Edits to a minibinder against a Clostridium niameyense DUF4358 domain-containing protein

The target was a DUF4358 domain-containing protein from Clostridium niameyense.

Target sequence: MRTCRKSLLIVMLINIMFFTMGCSKNIDISVDKIESNIINNINVDNMKKGNQKSLRRLYGINPNDLEEFSLYTPKSNMDVEEMLILKVKNEERIDDIKEKIENRVDRQITNFDGYGIKQVGLLNNYEIKTKNKYIFFVVSDKSEEIKELFIKSINQ

Starting binder sequence: SPPLSAEAESLIRRLVETLKAGGDADAVIAEMEERFGHTPKQKAGIRRLRQFVKDGEDSSPAFLQKALSLLVPPSEAESVKALFQKVLNEDLQ

Backbone model:
Amino acid sequence: MRTCRKSLLIVMLINIMFFTMGCSKNIDISVDKIESNIINNINVDNMKKGNQKSLRRLYGINPNDLEEFSLYTPKSNMDVEEMLILKVKNEERIDDIKEKIENRVDRQITNFDGYGIKQVGLLNNYEIKTKNKYIFFVVSDKSEEIKELFIKSINQ
Amino acid sequence: SPPLSAEAESLIRRLVETLKAGGDADAVIAEMEERFGHTPKQKAGIRRLRQFVKDGEDSSPAFLQKALSLLVPPSEAESVKALFQKVLNEDLQ
């Protein structure tokens, strides 16, 4: 009896780039609705709501690449919890924007290395998820739970 | 471009082969971290490799290639790209 179910999944992932996308589920949910689903279930008082200026400053992301976004930033320079939900205008921009988020994580880890054991621990457990035009990013002690709320929201 | 070390070439091939076989990609990444995870740039590459595995079927091969390039000197980045594209095309079956 064969038990290598994971082999089939991973082989399928590698081969996806060479096949036309067959079953495309058109995902069109507002970021505001995704945010509401998350904050109705998760306390975010440890973060503050961000804007286009903080998006540019903290991530280097151009708001003109986005249809919509929601940003929660750390409350102070000693905090690292944050959340970002993006709806990108053009899927071709996904990889570049994801890299900008990764670069922020890199800078934050460097900033706390040697001092902030708790901060580095939170940063190392960041979650990033992409789907169609959506990018989700979170640093939180509940990061996996919040990611699952995002996934449920975009699959509705 | 300078050629990759035999060790870097071997580990990159093993990662791709392990992904194809559905094996323990985390174990290969841990081995790559022991060998190439020392500088801040290399650690950033390792973090990206782990995120690639966690994002599953929504992950981009281009993102994986870029993550692998962070593990080597900048002068060798084109050799990583060439190897990755070669190995990926070998695995179209």

All structures and binding outcomes described here came from computational prediction, and none was measured.

The L88F+Q93E design was built from the starting binder, the current lead at the outset, and was predicted to be the weaker binder. It put an aromatic ring in helix 5 and an acid at the binder's C-terminus. Neither design could be placed reliably on the target, so the comparison was uncertain and no contact explained it.

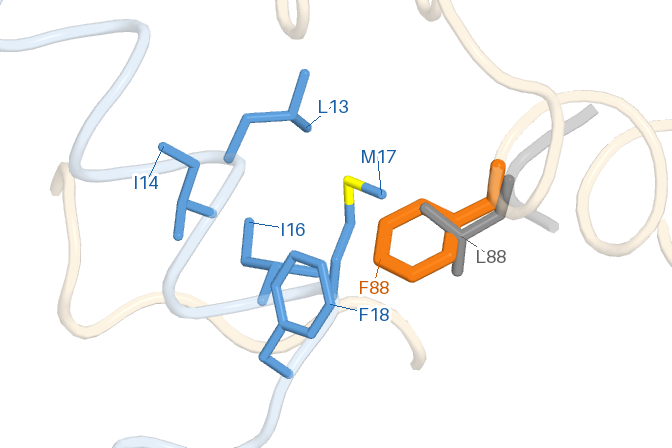
L88F beside target residues L13, I14, I16, M17 and F18, with the old side chain in gray, the new one in orange and the target's residues in blue. These views use one predicted model apiece and draw its polar contacts as dashes; only those that persist from model to model count as bonds in the text.

Calculations indicated that A21Q+K54R+E57D disfavored complex formation. A21Q added a polar side chain to helix 1, while K54R in helix 3 and E57D in the following loop each kept their charge. The binding mode remained unresolved, leaving the cause unknown.

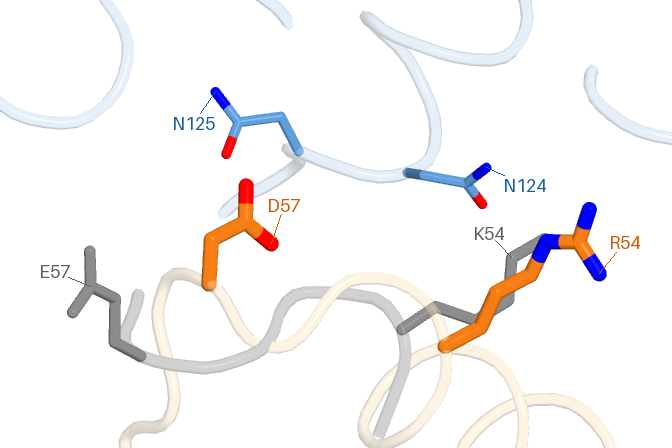
K54R and E57D with target N124 and N125, the old binder laid onto the new pose.

In the model, G45A+S75D looked like a step backward. Alanine generally steadies a helix better than glycine, but this edit in helix 3, paired with a new acid in helix 5, produced no dependable pose to interpret.

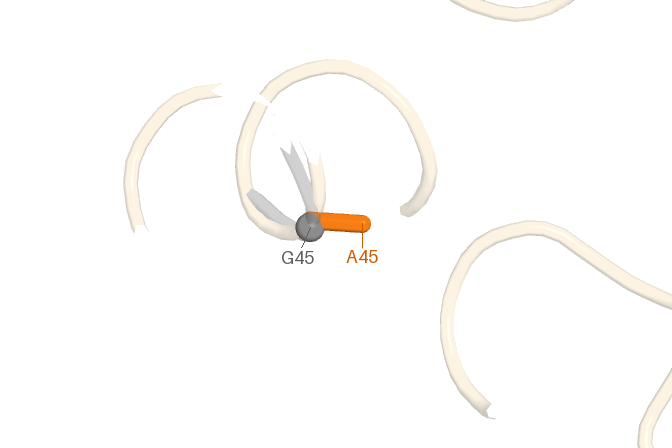
G45A, the old binder laid onto the new pose, with no target residue close enough to draw.

The A44L+R48K design was predicted to bind more weakly than the current lead. Both edits lay in helix 3, one adding hydrophobic bulk and the other exchanging a guanidinium for an amine. Again the placement was too uncertain to support an explanation.

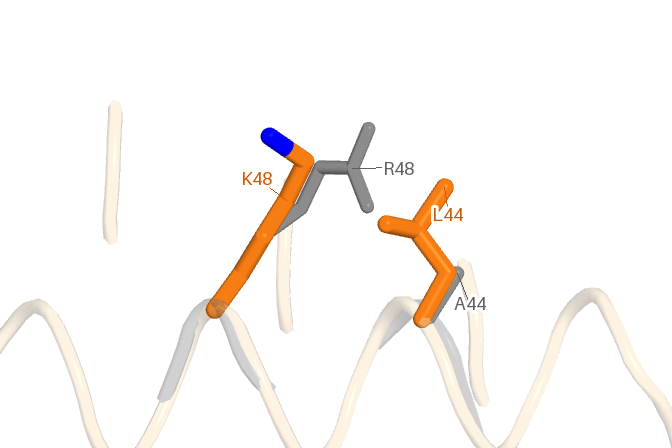
A44L and R48K, the old binder laid onto the new pose, with no target residue close enough to draw.

By calculation, S60V+L92I made the complex less favorable. It removed a hydroxyl from the loop after helix 3 and put a beta-branched residue in helix 5. Like the earlier comparisons, this one involved two doubtful poses, and the starting binder remained the current lead.

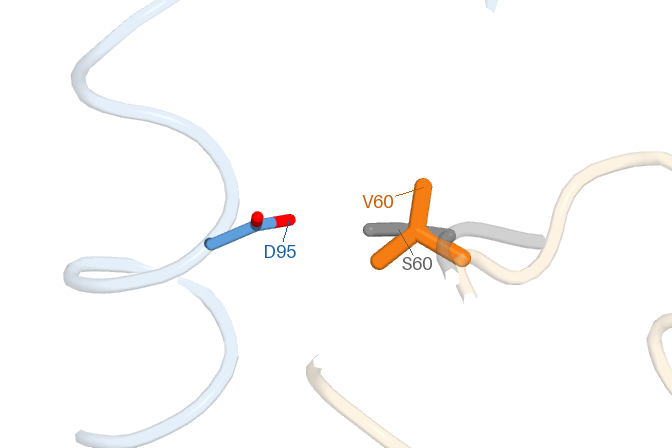
S60V with target D95.

P40F+A44S+S59G looked like an improvement in the predictions and became the current lead. Where the start had no settled position, this design had a definite one. In helix 3, the binder's S44 hydrogen-bonded to target D106, which alanine's methyl group could not do, and its F40 grazed target D113. The binder's loop residue G59 lightly touched target F18 and M21. The hydroxyl may have helped anchor the helix, but the three edits arrived together and none could be credited alone.

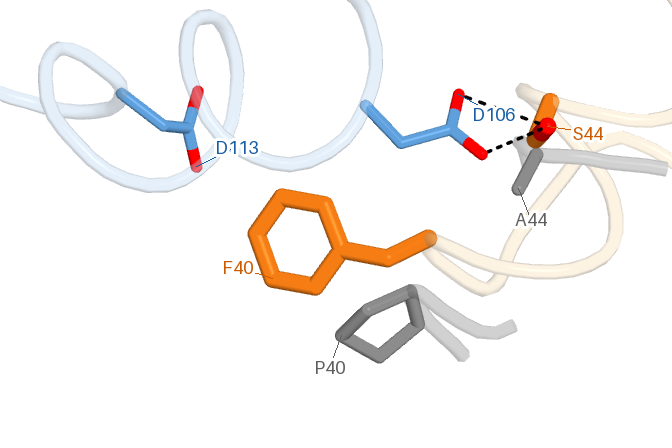
A44S and P40F with target D106 and D113.

The K20Y+S44T+Q51R design, built on this new lead, was the weaker binder by prediction and was set aside. In the current lead, the binder's K20 only brushed target I14, and its S44 bonded to target D106. Its Q51 hydrogen-bonded to the backbone of target Y126 and packed against Y126 and I128. After the edits, no reliable pose remained. Arginine may have been a poor substitute for a neutral amide that can both donate and accept hydrogen bonds, or threonine's extra methyl may have crowded the site.

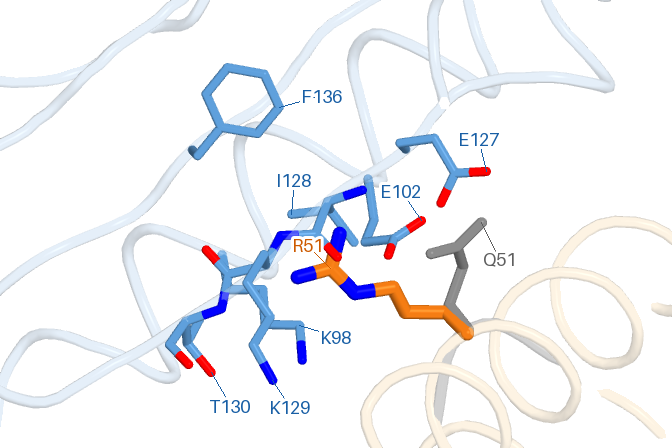
Q51R, laid onto the earlier design's pose, with target K98, E102, E127, I128 and K129 among the residues drawn.

Calculations indicated that S60D+F63S strongly disfavored the complex, and it was dropped. The binder's S60 had hydrogen-bonded to target D95, and F63 in its helix 4 had rested on target K98 and E102. The edited binder could not be placed with confidence. Plausibly, D60 set one negative charge against another, while S63 was too small and polar to cover the hydrocarbon stems of the target's charged side chains.

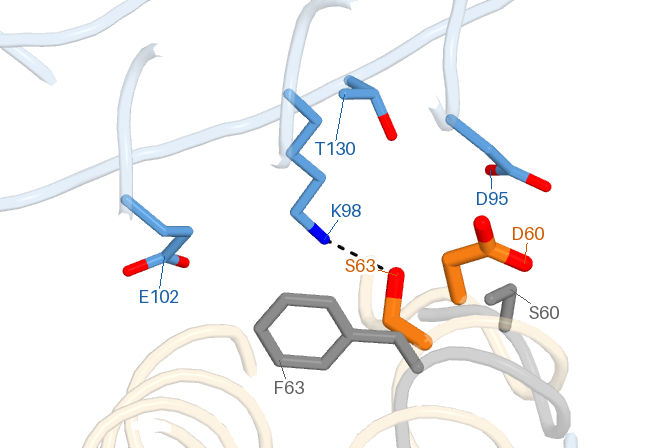
F63S and S60D with target D95, K98, E102 and T130.

F40L+K54W looked like a large step backward in the model and was not kept. The binder's F40 had only skimmed target D113, whereas its K54 had formed a salt bridge with target E127. The pose became uncertain after the edits. Replacing that positive charge with a bulky, neutral indole seemed the likelier cause, though F40L could have contributed.

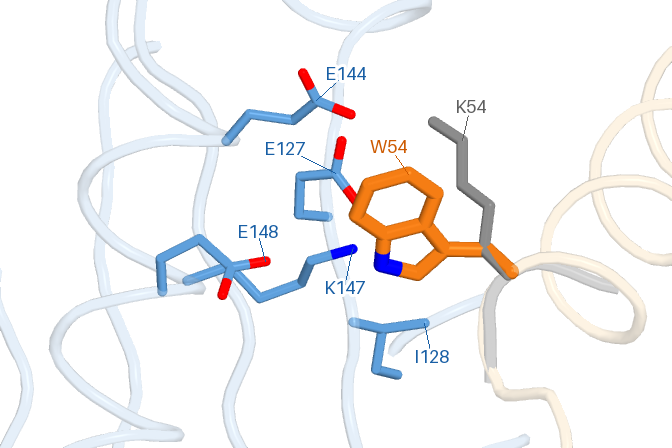
K54W, laid onto the earlier design's pose, with target E127, I128, E144, K147 and E148.

The K20N+A62G design was predicted to bind about as well as the current lead, which stayed in place. The binder's residue 20 traded a glancing contact with target I14 for one with L8, and its residue 62 stayed at the fringe of target D95. The pose shifted, and target E99 changed its salt-bridge partner from the binder's R48 to its K66. Exchanging like for like may explain the even result.

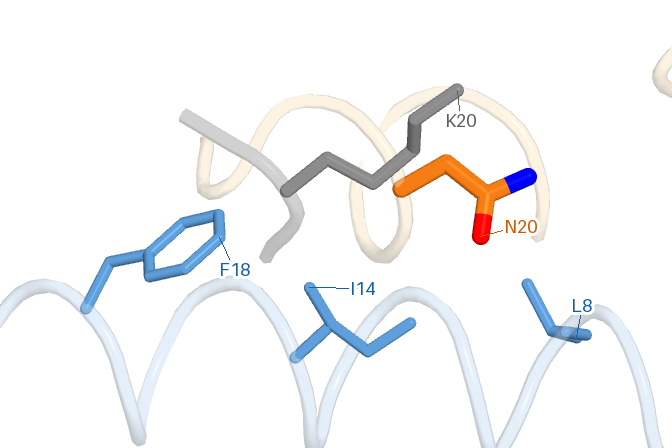
K20N with target L8, I14 and F18.

According to the calculations, R47K+Q51I+L92F weighed heavily against complex formation, and it was discarded. The binder's R47 had formed a salt bridge with target D106 and packed on I109, its Q51 had bonded to the target backbone at Y126, and its L92 had made no lasting contact. No trustworthy pose survived. Lysine kept the charge but lacked arginine's flat, multiply bonding head, and isoleucine's side chain could not hydrogen-bond at all. Both replacements of Q51 had thus accompanied a lost pose, suggesting that the amide mattered, although neither was tested alone.

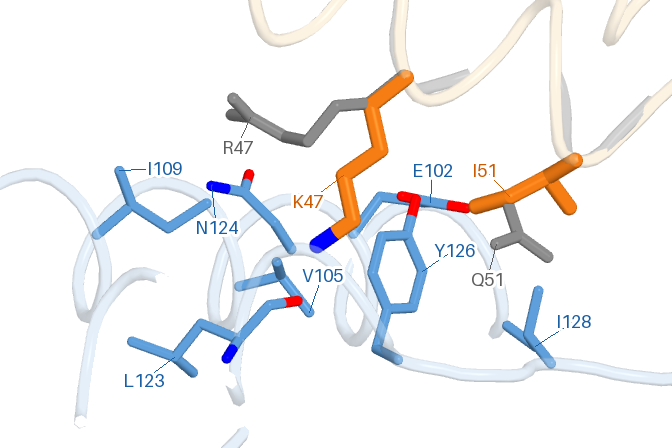
Q51I and R47K, laid onto the earlier design's pose, with target E102, I109, Y126 and I128 among the residues drawn.

D58G+F63L came out of the modelling as an improvement and became the current lead. The binder's D58 had formed salt bridges with target K129 and K131, whereas G58 hydrogen-bonded through its backbone to target K98. The binder's residue 63 moved from packing on target K98 and E102 to D95 and K98. As the pose shifted, the binder's D55 lost its salt bridge with target K129 and packed on T130. Glycine may have let the loop settle differently, and leucine, unlike the earlier serine, preserved a hydrophobic surface.

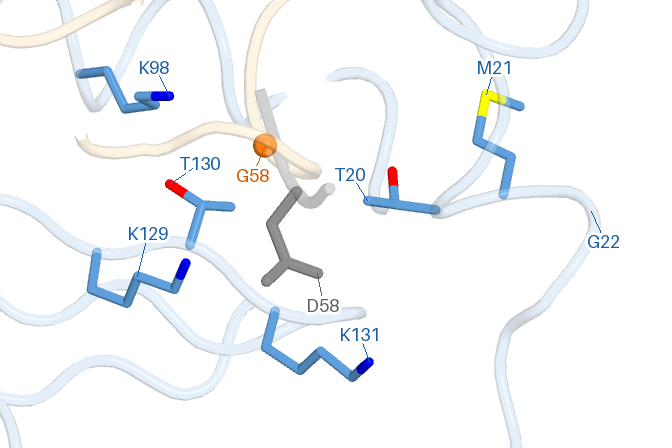
D58G with target K98, K129, T130 and K131 among the residues drawn.

The K20A+E57D design was predicted to be the stronger binder and was carried forward. The binder's K20 had by then been packing on target L13, but A20 made no persistent contact. Its E57 had formed a salt bridge with target K131, which the shorter D57 only just reached. The pose moved again, and these diminished contacts did not explain the gain. E57D had earlier been part of a losing design, with different companion edits and no settled pose.

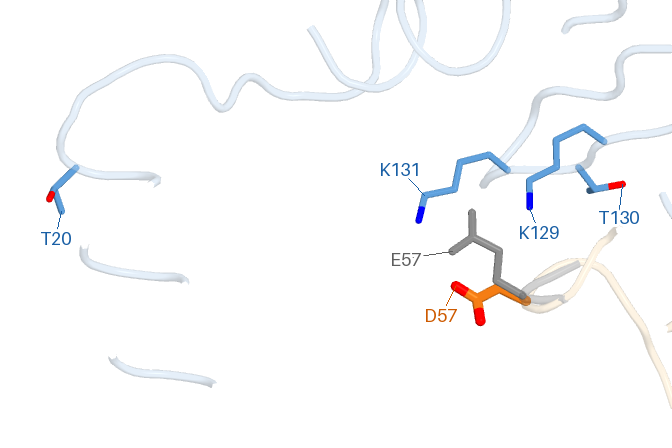
E57D with target T20, K129, T130 and K131.

Calculations indicated that Q65E+V80L+D91A favored complex formation, making it the current lead. Position 65 in helix 4 and positions 80 and 91 in helix 5 had no steady contact with the target before or after. Leucine and alanine suit helices better than valine and aspartate, so an effect on the binder's own fold was possible, but the contacts offered no explanation.

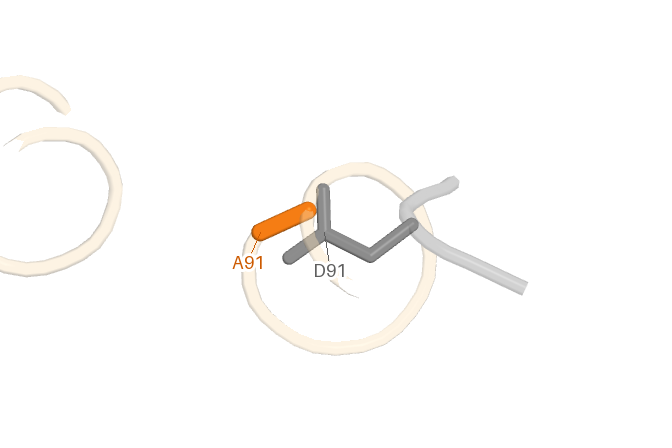
D91A, with no target residue close enough to draw.

S10E+L64A looked like a step forward in the predictions and was kept. Neither position, in helices 1 and 4 respectively, held a consistent contact with the target in either design. The pose shifted and the binder's K66 stopped packing against target E99. Any benefit was presumably indirect.

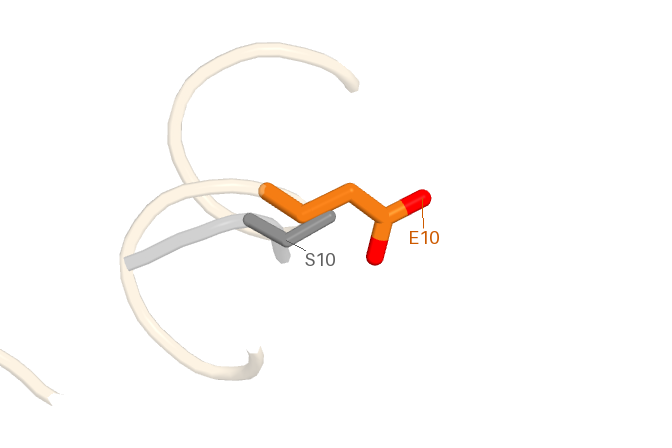
S10E, with no target residue close enough to draw.

That design was the best overall, with a confidently modelled interface and far better predicted binding than the start. It carried S10E+K20A+P40F+A44S+E57D+D58G+S59G+F63L+L64A+Q65E+V80L+D91A.

Final binder sequence: SPPLSAEAEELIRRLVETLAAGGDADAVIAEMEERFGHTFKQKSGIRRLRQFVKDGDGGSPALAEKALSLLVPPSEAESLKALFQKVLNEALQ

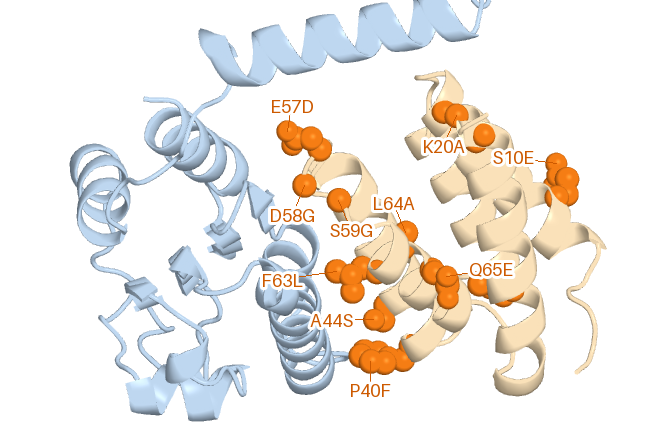
The final complex, with the target in pale blue, the binder in pale orange and the side chains that differ from the start as orange spheres.

For this target, the predictions favored a largely polar, charge-matched interface built from the binder's helix 3, the following loop and helix 4. Target D106 was a hub, hydrogen-bonded by the binder's small S44 and salt-bridged by its R47 and R48, with its F40 packed against D106 and T110. R47 also lay on target I109 and Y126, and R48 met target E102 and N103. The binder's Q51 offered a neutral amide to the target backbone at Y126 and I128, while its K54 and K66 supplied positive charges for target E127 and E99.

The target's lysines were matched by acids in the final model: the binder's D55 paired with K98 and K129 and also hydrogen-bonded to T130, and its D57 paired with K129 and K131. The favored binder also had glycine at 58, whose backbone bonded to target K98, a hydroxyl at 60 for target D95, and a moderately sized hydrophobe at 63 against target D95 and K98.

The predictions argued against an acid at binder position 60, a small polar residue at 63, a bulky neutral residue at 54, and replacing S44, R47 or Q51, even with similar side chains. Because every design combined several edits, these preferences remained inferences about the individual positions.